# Nanobody substitutions at a tyrosine-protein phosphatase interface

The target is a tyrosine-protein phosphatase from Lactobacillales.

Target sequence: MIDLHCHILPNIDDGPDSVAAAVAMAKKAVNQGIQHVLCTPHYNDKYHNKKNEIISAVDELQFILDDKKIPLKLYEGQEVRIFRELEEAIARDEILFADVTDRYLLVEFPSDEIPIYAERLMYDLRVKEIVPIIVHPERNRGFQKDTEAIYSFLSMGCLAQLTAPSLIGRFGKEVQKLSHHFVANHIVQMIASDAHGINKRNFYLKEAYQYVARHFGHDLVHDMKEVSRSIINGDEVSFTPYK

Starting nanobody, numbered sequentially: QVQLVESGGGLVQAGGSLRLSCAASGRTFSRNTVGWYRQAPGKQRELVAAISRSGRTKYGDFVKGRFTISRGNAKNTVYLQMNSLSVEDTAVYYCAASRGYISSSGAVIFDEYVYWGQGTQVTVSS

Backbone model:
């Protein structure tokens, strides 16, 4: 199992505040059946970690996990808060993609809106053959108020990622209902934990896949897992058209 | 599979310089740790230099500041600049790449998948 969205690196963002806490998260991931984790620290107004600092943090944590015989493979990435100058930052090689071929990019919208510039920016990225992955749209108030707004991004070739706790009700019934709708209509192509710890904001990725199996069948679970594998490897994603 | 191609070897006088190149065919290997290794006849392969994907470097103790490892601008090529060569540097030089890392303690750790080039001969004459 692959987790494409995890705040596991210690002392780099709002994830763990110690190496011990990061190790506890790694053990929890293994217990969830996760074998591969994309480490996705925030890149936003508050956290400005440089690309090489993230890569070094991944290497240091990987060394610790290997020494402790914890069978988890870490990959460097970012959760990038959308901003107007994102294309320029990419051109300056400041941004980490999910994959080594710089194809897939995790993009977070502000929690309270869909920015006016977002459609044009996502289109411009698609012209450059970059595939934005809009993360946790079920937790964005703009998409909550207008669930159809996501289709403009999907129609240009963006993907969307659901947060595992949302689907199993950990963020309340309204977020769960929207999450179920997004899965049922193929609006989201993958699920990831967005884990920040083992107490609050835990993984729940296993439970989310069990939910998908019960409500939509095992073929959809297989398809979502294959999407996650394709993304981390930089391979093209093949999916059923939405709606 | 990534294929690695070394170039830049040859015959050089003692005290001279050579620049070795390691190029990857196909995909970029900017996210790989790349190492140069050498093997003289009858000896075991030994680390010359390595560069991680974050830019961290490690040199074999025998290098003594004479060699410099670097990445090219396109990130598909790794160079080994070798200066002040001596006859003891005569060997086949191999490029290796892996999604491994270099730890803060200087350990070069390769992933289970390591790609090796064919090697390039360096011969230093006195």
């Amino acid at each position: 199992m692959i987790d494409l969205h995890c705040h596991i690196l210690p002392n780099i963002d709002d994830g763990p505040d110690s190496v011990a806490a990061a190790v506890a998260m790694a053990k929890k991931a293994v217990n969830q059946g996760i074998q591969h984790v994309l480490c996705t620290p925030h890149y936003n107004d508050k956290y400005h970690n440089k690309k090489n600092e993230i890569i070094s943090a991944v290497d240091e944590l990987q060394f610790i996990l290997d020494d402790k015989k914890i069978p988890l493979k870490l990959y460097e990435g970012q959760e990038v808060r959308i901003f107007r100058e994102l294309e320029e930052a990419i051109a300056r090689d400041e941004i980490l993609f999910a994959d080594v071929t710089d194809r897939y990019l995790l993009v977070e919208f502000p929690s309270d809106e869909i920015p006016i510039y977002a459609e044009r920016l996502m289109y411009d990225l698609r012209v450059k053959e970059i595939v934005p992955i809009i993360v946790h749209p079920e937790r964005n108030r703009g998409f909550q108020k207008d669930t159809e707004a996501i289709y403009s991004f999907l129609s240009m070739g963006c993907l969307a990622q659901l947060t595992a706790p949302s689907l199993i009700g950990r963020f309340g019934k309204e977020v769960q209902k929207l999450s179920h709708h997004f899965v049922a209509n193929h609006i989201v192509q993958m699920i990831a934990s967005d884990a920040h710890g083992i107490n609050k904001r835990n993984f729940y990725l296993k439970e989310a896949y069990q939910y998908v199996a019960r409500h939509f069948g095992h073929d959809l679970v297989h398809d979502m897992k294959e999407v996650s594998r394709s993304i981390i490897n930089g391979d093209e994603v093949s999916f059923t058209p939405y709606k | 599979q990534v294929q690695l191609v070394e170039s830049g070897g040859g015959l050089v006088q003692a005290g001279g310089s050579l620049r070795l190149s390691c190029a990857a065919s196909g995909r970029t290997f900017s996210r790989n740790t790349v190492g140069w290794y050498r093997q003289a006849p009858g000896k075991q392969r030994e680390l010359v230099a390595a560069i991680s994907r974050s830019g961290r470097t490690k040199y074999g103790d025998f290098v003594k500041g004479r060699f410099t490892i670097s990445r090219g601008n396109a990130k598909n090529t790794v160079y080994l600049q070798m200066n002040s060569l001596s006859v003891e540097d005569t060997a086949v030089y191999y490029c290796a790449a892996s999604r491994g890392y270099i730890s803060s303690s200087g350990a070069v750790i390769f992933d289970e998948y390591v790609y090796w080039g064919q090697g390039t001969q360096v011969t230093v004459s006195s």

All structures and effects of sequence changes are computed predictions rather than measurements.

## Along the target's helix

The first trial combines R53P and S54I in CDR2, and the predicted consequence is weakened binding. In the starting binder, Arg53 forms salt bridges with target Asp59 and Glu76, and both it and Ser54 rest against target Ile55. The variant cannot be placed reliably. Proline removes the charge and constrains the backbone, a plausible cause, although isoleucine may contribute.

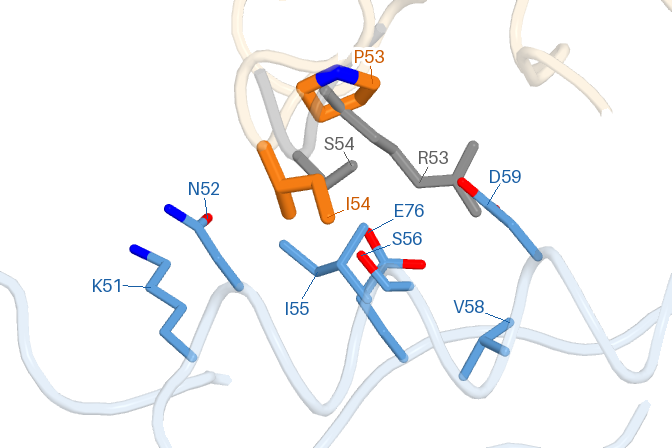
R53P and S54I overlaid on the earlier pose near target Ile55, Asp59 and Glu76, with old side chains gray, new ones orange and target residues blue. Each close-up shows one of several predicted models, with close polar atoms joined by dashes; the text follows the consensus of the predictions, so the two can differ.

If we introduce Y101F in CDR3, predicted binding holds about steady. Binder Tyr101 lies against target Gln62 and hydrogen-bonds to Asp66. Phenylalanine loses that bond but contacts target Gln62, Asp66 and Lys73. New links from binder Ser104 to target Asp66 and binder Arg56 to target Asp59 may compensate. The starting design remains the current lead.

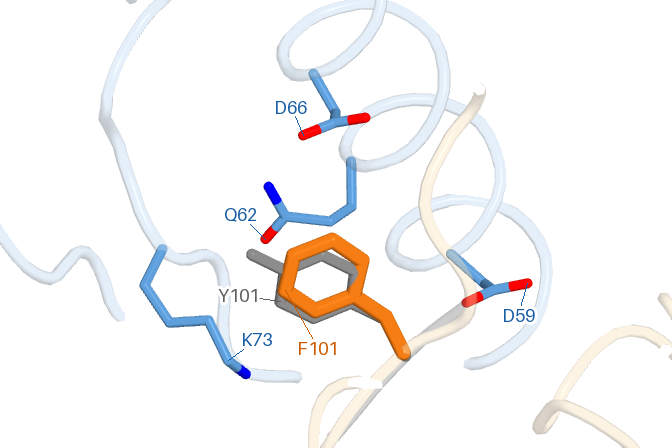
Y101F near target Gln62, Asp66 and Lys73.

## CDR1 and the base of CDR3

The modelled effect of R31N on binding is detrimental. Binder Arg31, in CDR1, pairs with target Glu76 and Asp102, lies against Leu96 and Val100, and hydrogen-bonds to the Asp99 backbone. With asparagine, no dependable pose emerges, probably because a short, neutral side chain cannot maintain this network.

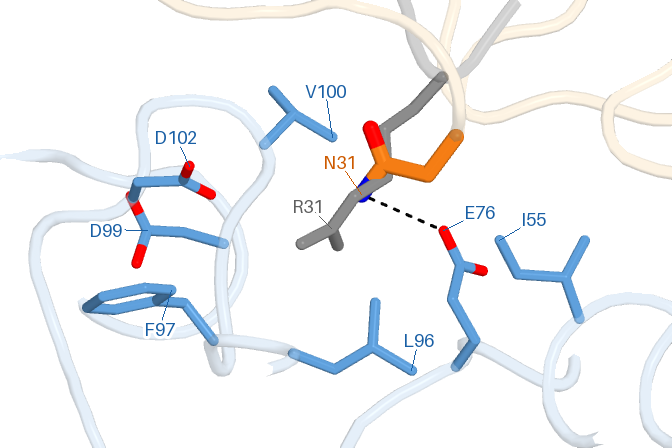
R31N near target Glu76, Val100 and Asp102.

The V114F variant, built from the current lead, is predicted to bind neither much more strongly nor more weakly, and is not retained. Neither side chain at this CDR3 position makes a consistent target contact, which may explain the tolerance.

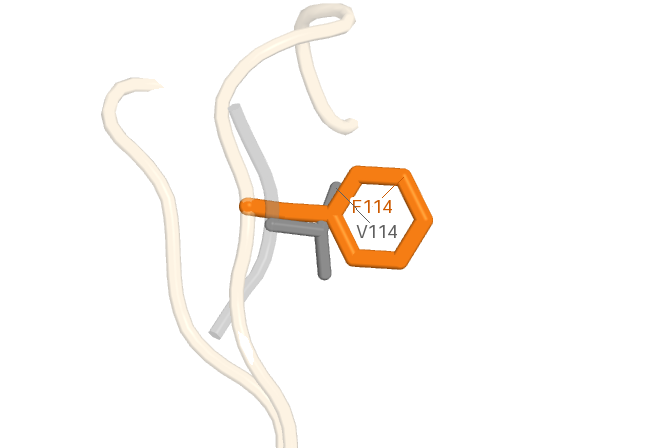
V114F, with no target residue close enough to show.

The predicted consequence of R31Y is weakened binding. The salt bridges from binder Arg31 to target Glu76 and Asp102 are no longer possible, and the binder's placement becomes uncertain. Since both tyrosine and asparagine fall short, the site appears to need arginine's charge and reach more than bulk.

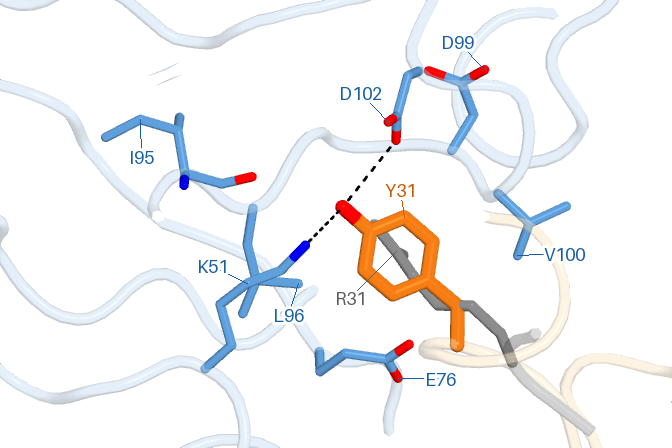
R31Y near target Glu76, Leu96 and Asp102.

If we introduce F29V in CDR1 and E112D in CDR3, we see tighter predicted binding, and the pair enters the current lead. Both side chains become smaller, but neither position consistently touches the target before or after, so the contacts do not explain the gain.

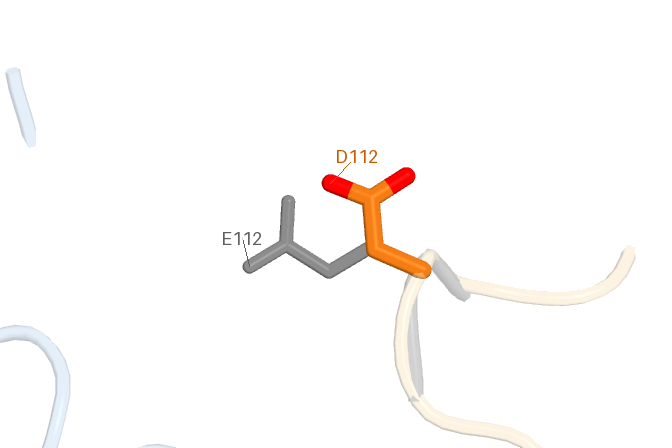
E112D, with no target residue within drawing range.

## Around target Glu76 and Val100

The computed effect of R53H with S103R is strongly detrimental. Binder Arg53 bridges target Asp59 and Glu76, whereas Ser103 in CDR3 only grazes target Phe63 and Asp66. No reliable complex results. Shorter, mostly neutral histidine probably cannot serve both acids, although neither trial at position 53 isolates its effect.

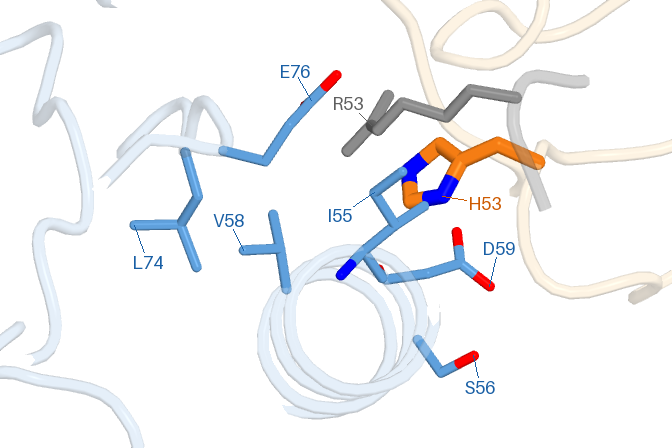
R53H near target Ile55, Asp59 and Glu76.

The N32L variant is predicted to be a far stronger binder and becomes the current lead. This CDR1 position only brushes target Val100 with either side chain. Elsewhere, binder Ser54 gains a backbone hydrogen bond to target Asp59, and binder Arg99 gains one to target Lys73 and recovers a salt bridge with Glu76. A hydrogen bond from binder Tyr113 to target Arg229 disappears. Leucine may act indirectly, by settling the neighboring loops.

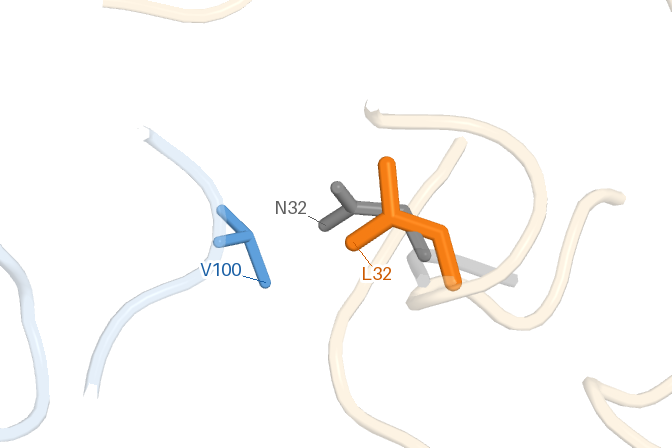
N32L beside target Val100.

Combining R99V and D111E in CDR3 has the predicted consequence of greatly weakened binding. Besides its links to target Lys73 and Glu76, binder Arg99 rests on target Tyr75 and Val100 and hydrogen-bonds to the backbones of Ala98 and Ile232. Binder Asp111 makes only glancing contact with target Lys73 and Tyr75. The variant has no settled pose, and losing arginine is the likelier cause.

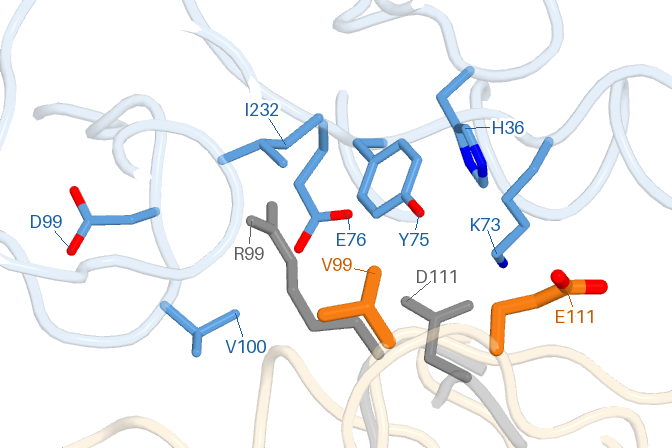
R99V and D111E near target Lys73, Tyr75 and Glu76.

If we introduce T28L in CDR1 and V114D in CDR3, modelled binding loosens. Binder Leu28 meets target Val100 more fully than threonine does, while position 114 still has no stable contact. However, binder Arg31 loses its hydrogen bonds to the target backbone at Phe97 and Asp99 and sits near the like-charged target Lys51. This disturbance may outweigh the added packing, and either substitution could cause it.

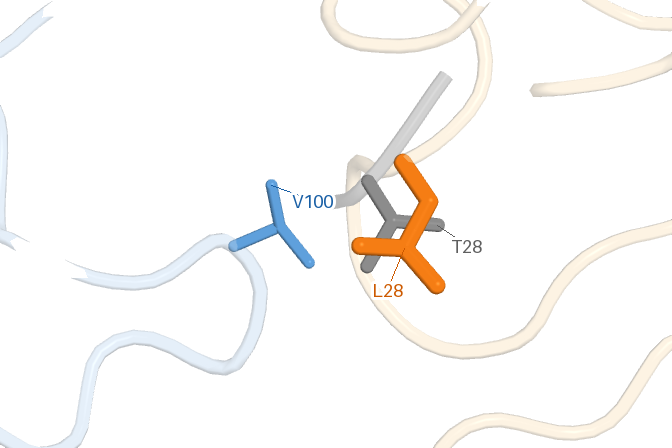
T28L beside target Val100.

The predicted effect of R99E with S104K, both in CDR3, is strongly detrimental. Binder Arg99 normally pairs with target Glu76, and binder Ser104 lies against target Phe63 and Asp67. The variant cannot be positioned with confidence. Repulsion between the new glutamate and target Glu76 is plausible, though the longer lysine may also fit poorly.

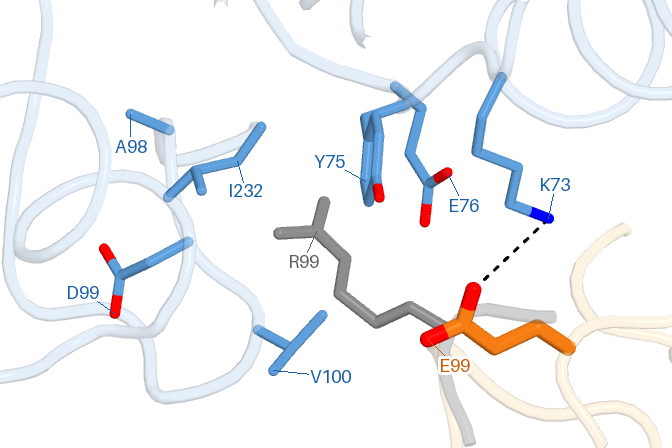
R99E near target Tyr75, Glu76 and Val100.

The R99L variant, built from the current lead, is predicted to be a far weaker binder. It too lacks a reliable pose, and here the loss belongs to binder position 99 alone. Leucine could offer a nonpolar surface to target Tyr75 and Val100, so the result suggests that arginine's salt bridge and side-chain hydrogen bonds matter.

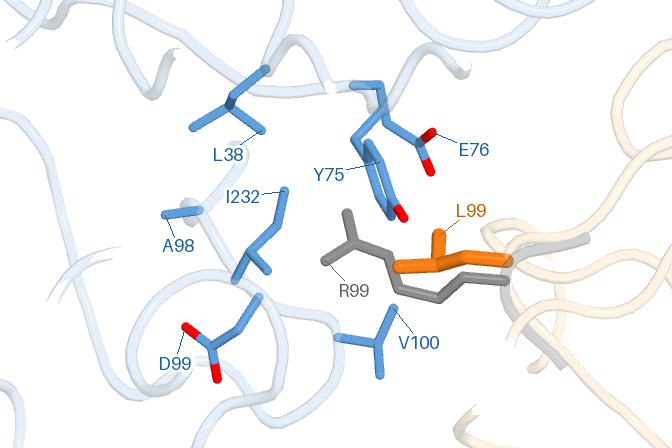
R99L near target Tyr75, Glu76 and Ile232.

## CDR2 and CDR3

The computed consequence of R56Y with R99I is greatly weakened binding. In the current lead, Arg56 of CDR2 leans on target Phe63, but the variant's contacts cannot be assigned reliably. Like leucine, isoleucine cannot replace the polar bonds of binder Arg99. That may suffice to explain the loss, leaving the role of R56Y unknown.

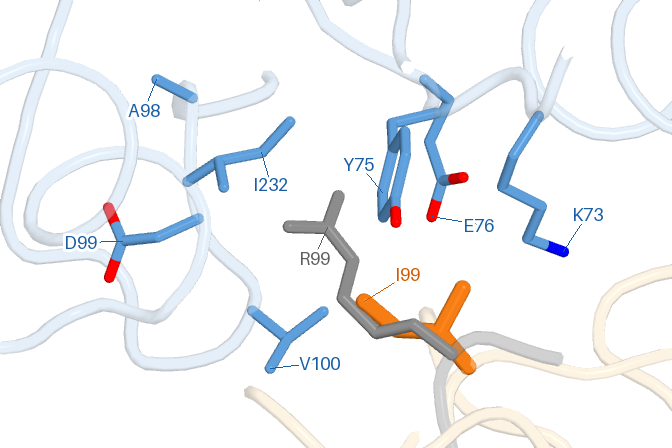
R99I near target Tyr75, Glu76 and Val100.

If we introduce S54H and R56I in CDR2, we see much looser predicted binding. Binder His54 still touches and hydrogen-bonds to target Asp59 but lacks serine's backbone bond, and binder Ile56 gives up the contact with target Phe63. Packing also lapses between binder Arg31 and target Glu76, and between binder Ser104 and target Asp67. The pair may therefore shift how all three loops sit.

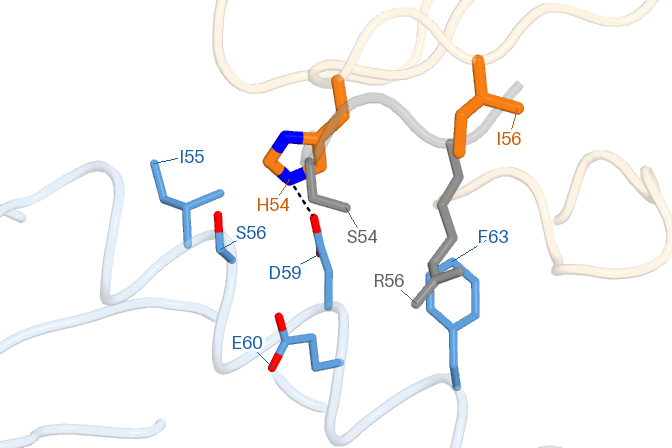
S54H and R56I near target Asp59 and Phe63.

The modelled effect of K58Y with R99H is strongly detrimental. Position 58 in CDR2 has no persistent target contact in either form. Binder His99 keeps the contacts with target Lys73 and Tyr75, but offers Glu76 only a hydrogen bond and no longer engages Ala98, Val100 or Ile232. Binder Arg53 gains packing against target Glu76, while binder Ser54 and Ser104 lose contacts with target Asp59 and Phe63, respectively. Histidine appears to be only a partial substitute for arginine.

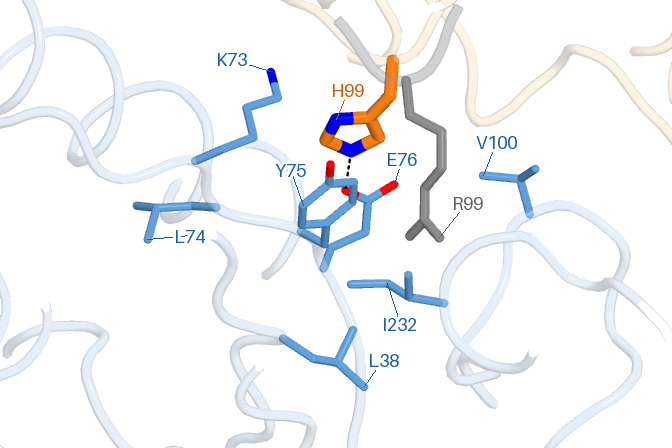
R99H near target Lys73, Tyr75 and Glu76.

The variant pairing S98G with R99H in CDR3 is also predicted to be a far weaker binder. Binder position 98 makes no steady contact either way, and His99 retains only packing against target Tyr75 and Val100. Hydrogen bonds from the binder's Ser54 backbone to target Asp59 and from binder Tyr101 to target Asp66 disappear. Any flexibility added by glycine apparently cannot offset the missing arginine.

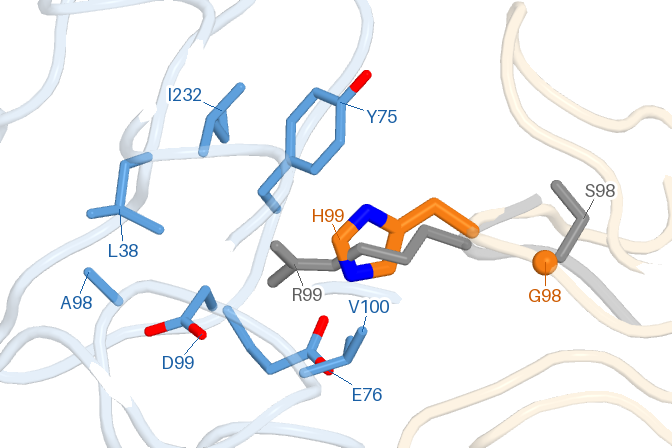
S98G and R99H near target Tyr75, Glu76 and Val100.

The predicted consequence of S54G in CDR2 with Y113L in CDR3 is strengthened binding, and both join the current lead. Binder Gly54 keeps only the backbone hydrogen bond to target Asp59, and binder Leu113 loses tyrosine's marginal contact with target Asp235. Binder Arg53 gains a hydrogen bond to the target Leu74 backbone, and binder Arg56 a salt bridge with target Asp59. Glycine may let these arginines settle closer, although neither substitution is tested alone.

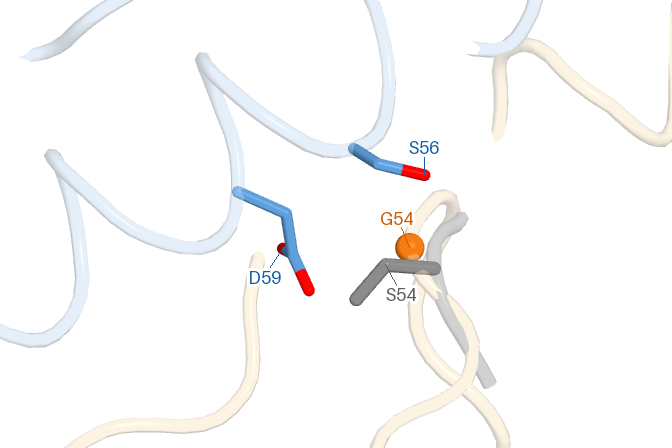
S54G near target Ser56 and Asp59.

## The whole interface

The best design overall carries F29V, N32L, S54G, E112D and Y113L. It is predicted to bind far better than the starting nanobody, with a confidently modelled interface.

Final sequence: QVQLVESGGGLVQAGGSLRLSCAASGRTVSRLTVGWYRQAPGKQRELVAAISRGGRTKYGDFVKGRFTISRGNAKNTVYLQMNSLSVEDTAVYYCAASRGYISSSGAVIFDDLVYWGQGTQVTVSS

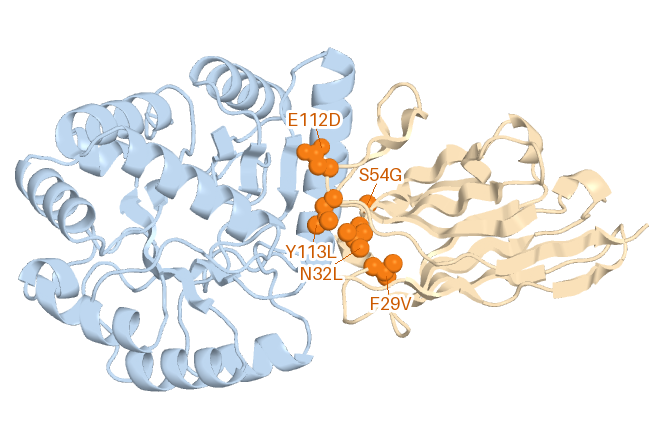
The final complex, with the target pale blue, the binder pale orange and side chains that differ from the start as orange spheres.

The predictions favor an arginine from each binder loop, at positions 31, 53 and 99, converging on target Glu76. Binder Arg31 also pairs with target Asp102, binder Arg53 pairs with target Asp59, and all three hydrogen-bond to the target backbone. Single substitutions support this preference at 31 and 99, while the evidence at 53 comes from pairs.

Around this center, binder Arg27 and Arg56 meet target Asp93 and Asp59, respectively. An aromatic ring at binder position 101 and serine at 104 cover the target helix near Asp66. The predictions also favor leucine at 32 and, less certainly, a small residue at 54. They disfavor replacing the central arginines with neutral or acidic side chains, or adding peripheral packing at the expense of their polar bonds.